Student: The target is the anti-adapter protein IraP from Enterobacterales: MLKPSVEASTEEKQLYGIKKAVIGLIEFVTTSLEQLGVDKLNEIVDPSLDELEVIIIELDKEASNYDDLNLRQALLLSRILISDIRQKNPEICAEGSRMLRRAQIL

The starting design is an 85-residue minibinder: MSALEKVMAFPFRTFAGDELEEVDNDDYRVVAVLTDDGSLAGALAIKNKDTGKYAAFVFIDGDMELLRNLTEDEVDELIEEVRSQ

Here is the predicted structure of the unmutated complex.
Amino acid sequence: MLKPSVEASTEEKQLYGIKKAVIGLIEFVTTSLEQLGVDKLNEIVDPSLDELEVIIIELDKEASNYDDLNLRQALLLSRILISDIRQKNPEICAEGSRMLRRAQIL
Amino acid sequence: MSALEKVMAFPFRTFAGDELEEVDNDDYRVVAVLTDDGSLAGALAIKNKDTGKYAAFVFIDGDMELLRNLTEDEVDELIEEVRSQ
């Protein structure tokens, strides 16, 4: 379980960090699916998909502190897309990728 | 390593078995290196076959950047930057 931030700095910095990580994840996964396809993407990420899912769950718990529904939706769609990648179905992954690109986390 | 750093390093974990790992094929180019202090640095450049340009994901010093529309030469420079870590 991620600890709450013990820093006395701003909530804004912490939320920004979460958003930056989620944006990076979205860009990586969606760009890789479009350019490589699911089979090649799995060559790169398959040993780490379980860890990635855990990281997304941890980010979602942290994000719950900020009442940012768009961020929560993007994290949910990211978990669904990881499940789709495990199934290695290009049509389902393309649909998940399109939904994720439309998420408004800024 | 924080959750944010884990997300940012995620694409390079499968390549960090040795001190330096490189792959170059028709679809992507990747380099990953373990630095002297045991940190991971890397770059993954993915070719857009329609344009011949690359999108590259660069992870250095705990931060990831996405670069778009890179030429082959720019990818070469990026890979050399990672090798020098």

Where do they meet?

Tutor: The structures and the effect of every swap are computed predictions, not measurements. The site is mostly helical. The binder's first helix lies against hydrophobic target residues including A21, F28, I44, L52 and I55, while its strands cover target E27, F28, T31, S32, Q35 and L36. Target K20, E27, K40 and E51 form salt bridges with the binder. All swaps are in the binder, and each variant is compared with the parent sequence, meaning the best design so far.

Student: Binder F57 rests against target E27, F28 and T31. True or false: compared with the parent sequence, F57Q changes binding very little.

Tutor: False; predicted binding deteriorates, and the variant has no reliable placement from which to read new contacts. Polar glutamine probably cannot replace a broad, nonpolar ring beside target F28.

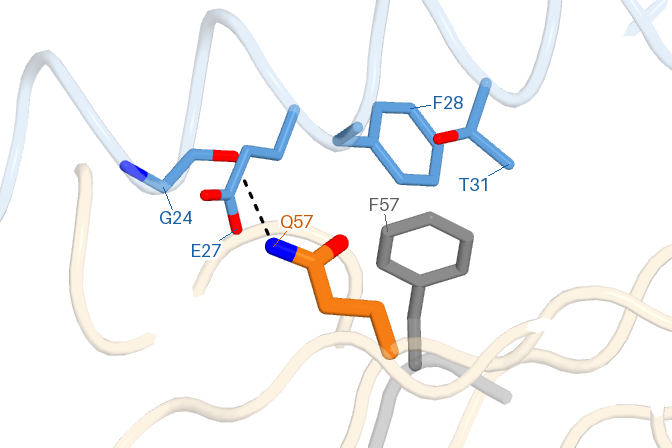
F57Q beside target G24, E27, F28 and T31, with the old side chain gray, the new one orange and target residues blue. Throughout, dashed lines are the polar contacts of just the one model drawn; a bond that most other predictions lack is treated as absent in the text.

Student: V7, in the binder's first helix, touches target A21, I55 and L59. Does V7N disrupt association with the target?

Tutor: Yes, association is predicted to suffer, leaving the pose uncertain. Those neighbours are all nonpolar, so asparagine would likely give up water without finding hydrogen-bond partners.

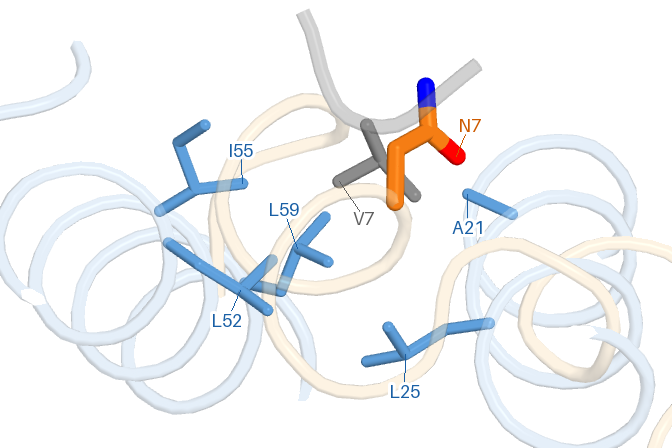
V7N laid onto the parent's pose, near target A21, L25, I55 and L59.

Student: In the binder, K6 touches target I55, R13 pairs with target E51, Y28 meets target L36 and I44, and I46 meets target S32, Q35 and L36. Are K6M, R13Y, Y28V and I46H together likely to make it stickier?

Tutor: No, it is predicted to be less sticky, with no dependable pose. Losing a salt bridge and altering the packing around target L36 could both matter, but no swap can be singled out.

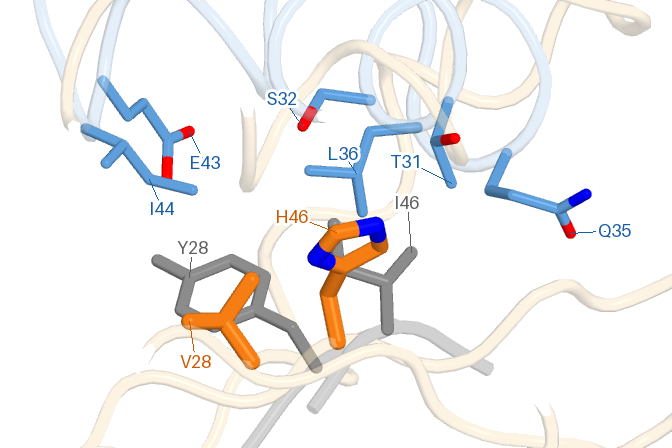
I46H and Y28V overlaid on the parent's pose, near target S32, Q35, L36 and I44.

Student: Binder A3 grazes target I55 and E58, while binder T14 touches target I44 and P47 and hydrogen-bonds to the former's backbone. If A3L and T14N, plus Y28N and I46L beside target L36, were the only differences, would binding remain the same?

Tutor: No, it is expected to decrease. The new contacts are unclear. Replacing threonine may cost that hydrogen bond, and removing tyrosine may uncover hydrophobic surface, though the effects cannot be separated.

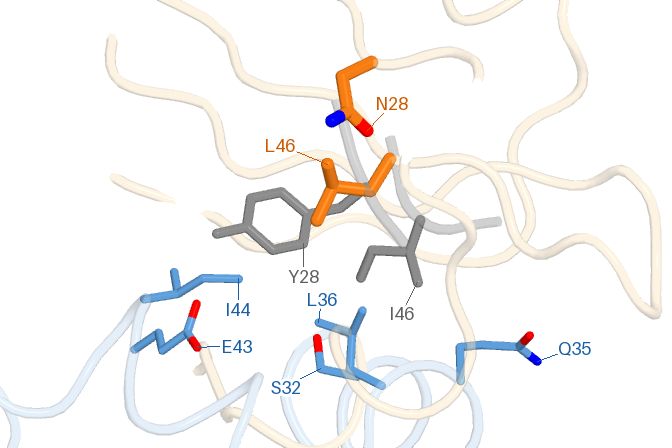
I46L and Y28N on the parent's pose, near target S32, Q35, L36 and I44.

Student: K49 sits in a binder loop, with no lasting target contact. How's binding affected by K49S?

Tutor: Negatively, in the prediction, and the binder's placement becomes doubtful. The swap removes a positive charge, but the contacts do not explain the result.

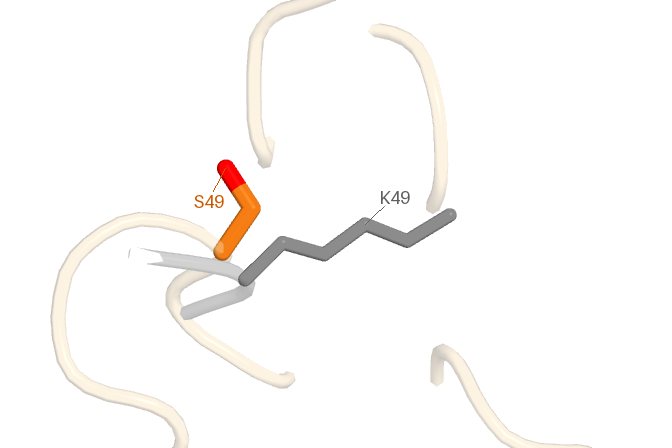
K49S on the parent's pose, with no target residue close enough to draw.

Student: Binder F10 touches target V45, S48 and L52, and binder L44 touches target F28 and I44. Binder L66 leans on target E27, which pairs with binder R68. True or false: combining F10Q, L44I, L66F and R68V changes binding very little.

Tutor: False; modelled binding deteriorates, and no clear pose emerges. Removing R68 might ease repulsion from nearby target R101, but it sacrifices a salt bridge. That loss, the missing F10 ring or the reshaped strand side chains could each contribute.

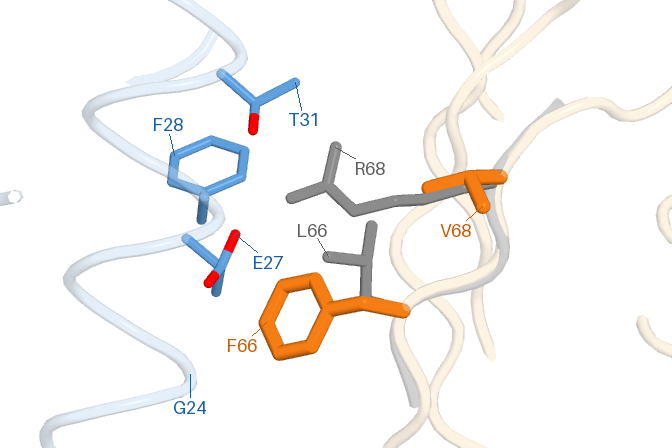
L66F and R68V superimposed on the parent's pose, near target G24, E27, F28 and T31.

Student: A55, on the binder's fourth strand, only brushes target T31. Does A55F disrupt association?

Tutor: No, predicted association is essentially unaffected. The new ring lies against target T31 and Q35, but covering these polar residues may offer little reward. The parent sequence keeps alanine.

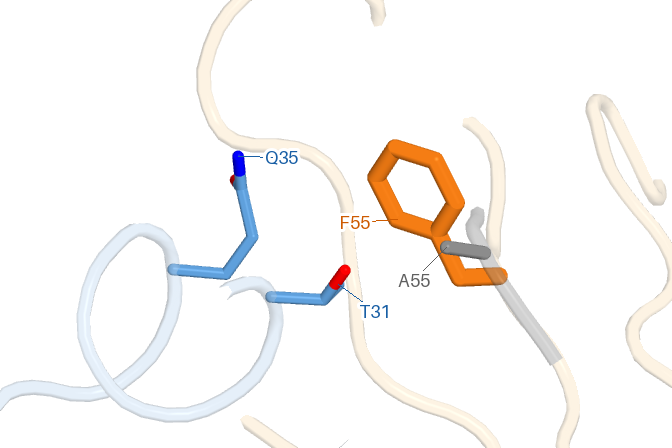
A55F beside target T31 and Q35.

Student: L66, on the binder's fifth strand, rests against target E27. Is L66R likely to make the binder stickier?

Tutor: No, the prediction is for a less sticky binder with an unsettled pose. Arginine near glutamate sounds attractive, but binder R68 already pairs with target E27. Another arginine may crowd like charges together while giving up leucine's packing.

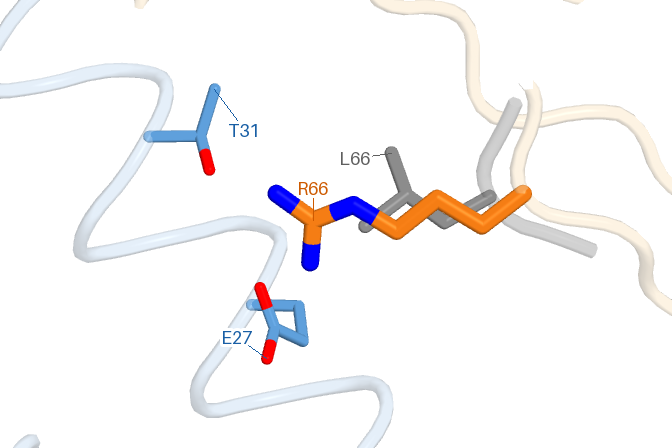
L66R on the parent's pose, beside target E27 and T31.

Student: Back to binder F57, against target E27, F28 and T31. If F57H were the only difference, would binding remain the same?

Tutor: No, computed binding decreases, without a trustworthy pose. Histidine keeps a ring but is smaller and more polar. Together with F57Q, this suggests that the position needs ample hydrophobic surface.

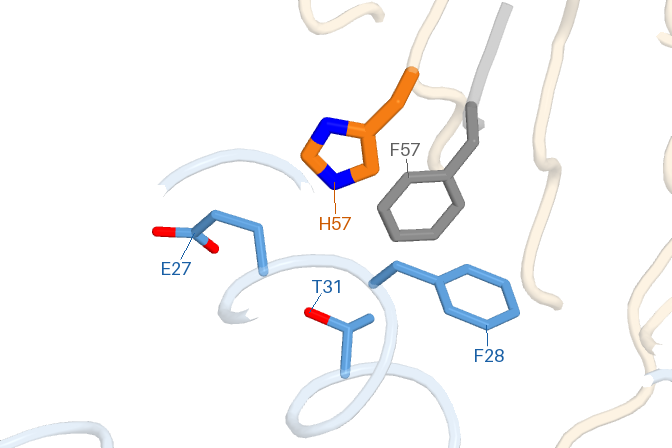
F57H laid onto the parent's pose, beside target E27, F28 and T31.

Student: Binder M8 touches target K20 and A21, and binder P11 touches target F28. How's binding affected by M8L and P11E, along with Y28L and I46G beside target L36?

Tutor: Negatively, according to the prediction, and the new contacts are unresolved. Glutamate brings charge to a hydrophobic patch, while glycine removes a side chain and can loosen a strand. Either is plausible, but neither is isolated.

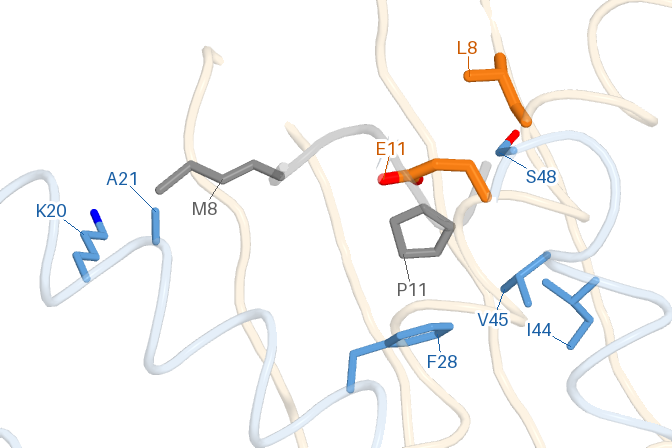
P11E and M8L on the parent's pose, near target K20, A21, F28 and I44.

Student: N69, on the binder's fifth strand, makes no consistent target contact. True or false: N69D changes binding very little.

Tutor: True, as modelled. Aspartate does not engage the target either, which probably explains why its charge is tolerated. The swap is not carried forward.

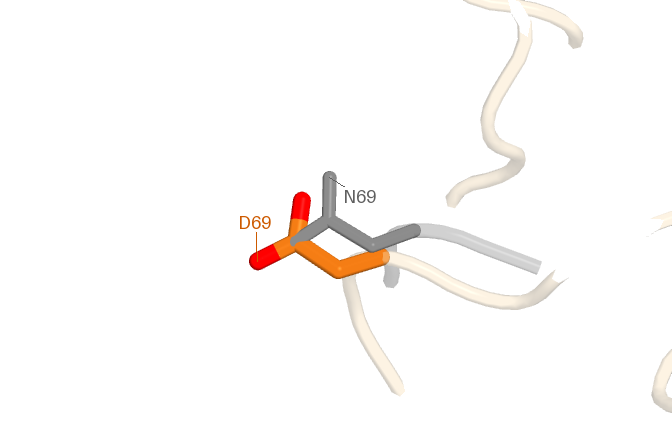
N69D, with no target residue near enough to show.

Student: I46, on the binder's third strand, nestles against target S32, Q35 and L36. Does I46W disrupt association?

Tutor: Yes, association is predicted to weaken, and the binder cannot be placed with confidence. Tryptophan is also hydrophobic, but may be too bulky for the space that isoleucine fills.

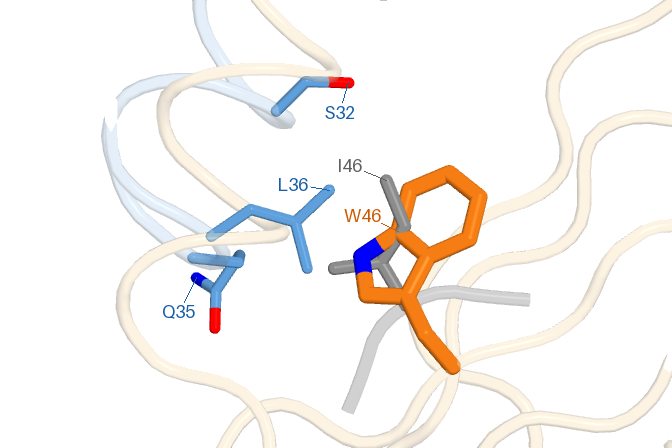
I46W overlaid on the parent's pose, beside target S32, Q35 and L36.

Student: Binder F57 has acidic target E27 as a neighbour, alongside target F28 and T31. Is F57R likely to make the binder stickier?

Tutor: No, it is expected to be less sticky. No reliable pose supports a new salt bridge. Like glutamine and histidine, arginine probably fails to reproduce phenylalanine's nonpolar packing.

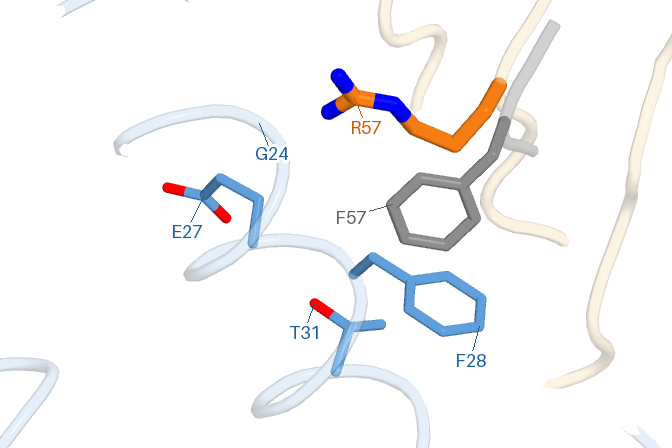
F57R on the parent's pose, near target G24, E27, F28 and T31.

Student: Binder F10 and Y28 cover hydrophobic spots around target L52 and I44, while binder R13 and D63 pair with target E51 and K20, respectively. If F10K, R13Q, Y28H and D63E were the only differences, would binding remain the same?

Tutor: No, predicted binding decreases, and the arrangement is uncertain. D63E preserves charge, but R13Q removes a salt bridge and F10K puts charge on a largely nonpolar surface. Each swap's share is unknown.

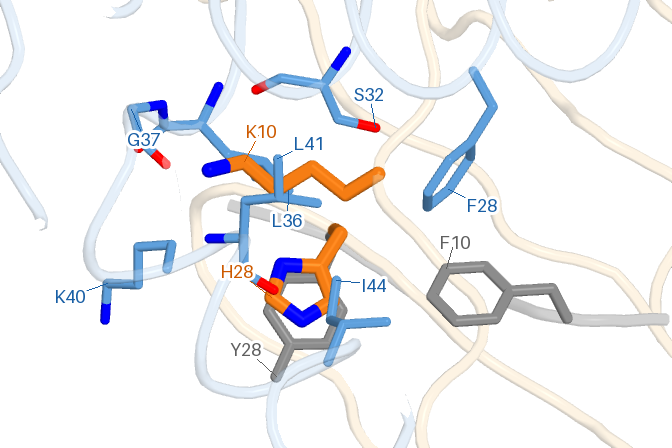
F10K and Y28H superimposed on the parent's pose, with target F28, L36, K40 and I44.

Student: Consider binder I46 again, against target S32, Q35 and L36. How's binding affected by I46N?

Tutor: Negatively, as computed, with no convincing pose. Despite two polar neighbours, a polar side chain does not help. Alongside I46W, this suggests that both shape and hydrophobicity matter, perhaps with isoleucine's preference for strands.

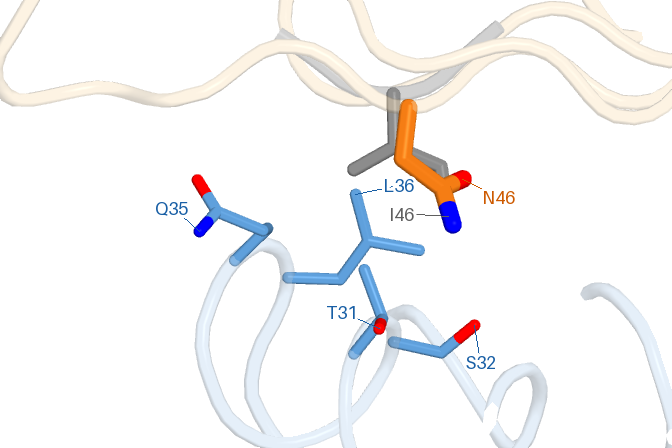
I46N on the parent's pose, near target T31, S32, Q35 and L36.

Student: Binder F10 touches target V45, S48 and L52, binder L44 and F57 share target F28, and binder I46 reaches target L36. True or false: F10I, L44M, I46T and F57L together change binding very little.

Tutor: False; binding is predicted to deteriorate, leaving the contacts undefined. The replacements are mostly hydrophobic, but losing two rings and shrinking position 46 may collectively leave gaps.

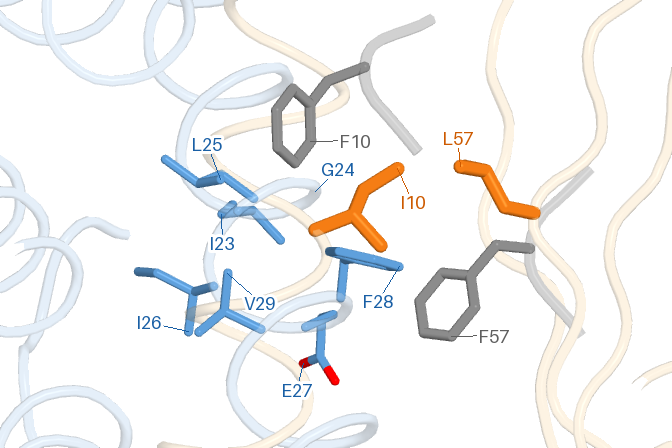
F10I and F57L laid onto the parent's pose, with target G24, L25, E27 and F28.

Student: L44, on the binder's third strand, presses against target F28 and I44. Does L44A disrupt association?

Tutor: No, predicted association is promoted, and L44A enters the parent sequence. Alanine itself has no persistent target contact, but the binder's first helix gains some: A3 with target L59, V7 with target L25, and a salt bridge from K6 to target E58. Meanwhile, binder F10 loses target V45, binder Y28 loses target L36, and binder T14 loses its hydrogen bond to the target backbone. The smaller side chain may let the helix and sheet settle into a better overall fit.

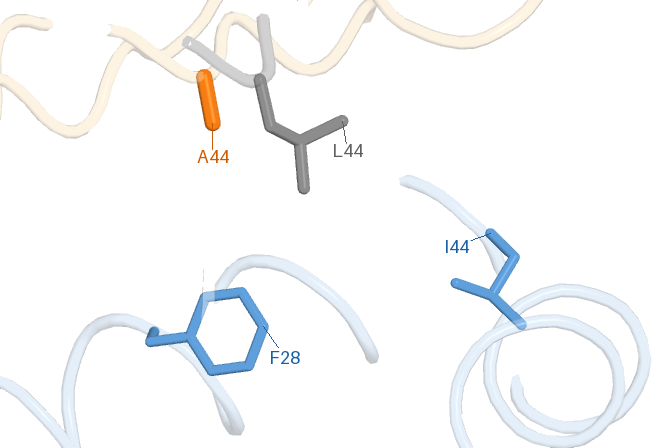
L44A beside target F28 and I44.

Student: In this parent sequence, P11 touches target F28, while strand residues A32, A43 and L67 have no regular target contact. Are P11V, A32P, A43V and L67H likely to make the binder stickier?

Tutor: Yes, it is predicted to be far stickier, and all four are carried forward. V11 still touches target F28, and the other three remain out of steady contact. Binder L4 gains target K20, binder F10 gains target I55, and binder K53 makes a backbone hydrogen bond to target Q35. Binder A3 loses target L59, and binder K6 and V7 lose target I55. Replacing proline restores a backbone NH and may regularize the helix, but the strand swaps could also adjust the fold, so the credit belongs to the set.

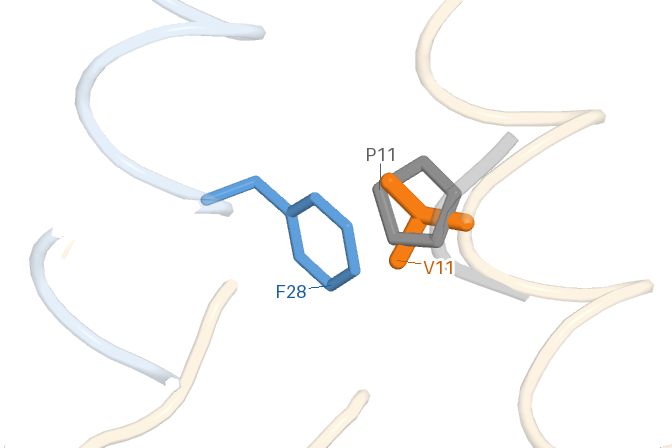
P11V beside target F28.

Student: Binder R13 pairs with target E51, binder F15 now touches target F28 and I44, and binder F57 covers target E27, F28 and T31. Binder R68 now hydrogen-bonds to target T31 and pairs with target E34. If R13K, F15W, F57R and R68L were the only differences, would binding remain the same?

Tutor: No, predicted binding falls sharply, with no credible pose, so the parent sequence stands. F57R is suspect because it is unfavorable alone in the starting design. Losing R68's polar contacts and enlarging F15 may add to the cost.

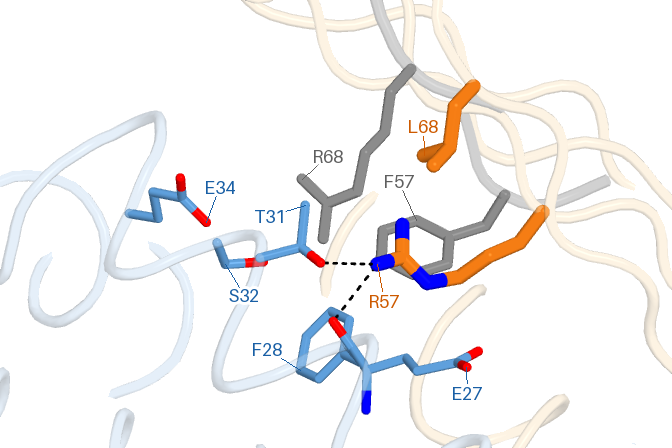
F57R and R68L near target E27, F28, T31 and E34.

Student: Which design is best overall?

Tutor: The one carrying P11V, A32P, A43V, L44A and L67H. Its interface is confidently modelled, and its predicted binding is far better than the starting design's: MSALEKVMAFVFRTFAGDELEEVDNDDYRVVPVLTDDGSLAGVAAIKNKDTGKYAAFVFIDGDMELHRNLTEDEVDELIEEVRSQ

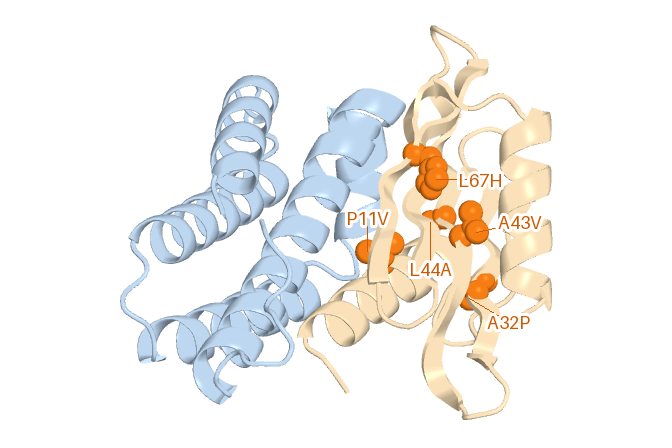
The whole final complex, with the target pale blue, the binder pale orange and side chains that differ from the start as orange spheres.

Student: What does this target want from a binder?

Tutor: The predictions favor a well-fitted hydrophobic centre. Binder V11, F15 and F57 surround target F28. Binder L4 and V7 cover target A21, binder F10 meets target L52 and I55, and binder T14, F15 and Y28 gather around target I44. Single swaps give the clearest support for a nonpolar side chain at binder position 7, a medium-sized hydrophobic one at 46, phenylalanine at 57, and alanine over leucine at 44.

Around that centre, the favored design pairs binder R13, D27, D63 and R68 with target E51, K40, K20 and E34, respectively, and makes backbone hydrogen bonds from binder I46 and K53 to target Q35. No variant isolates the value of those interactions.

The predictions argue against polar replacements at binder positions 7, 46 and 57, tryptophan at 46, and trading packing for arginine merely because target E27 is nearby. They also favor keeping binder K49 over serine, though it lies outside the interface. Added bulk at 55 brings no predicted gain, whereas trimming 44 does, so the fit of the whole surface seems to count for more than enlarging any one contact.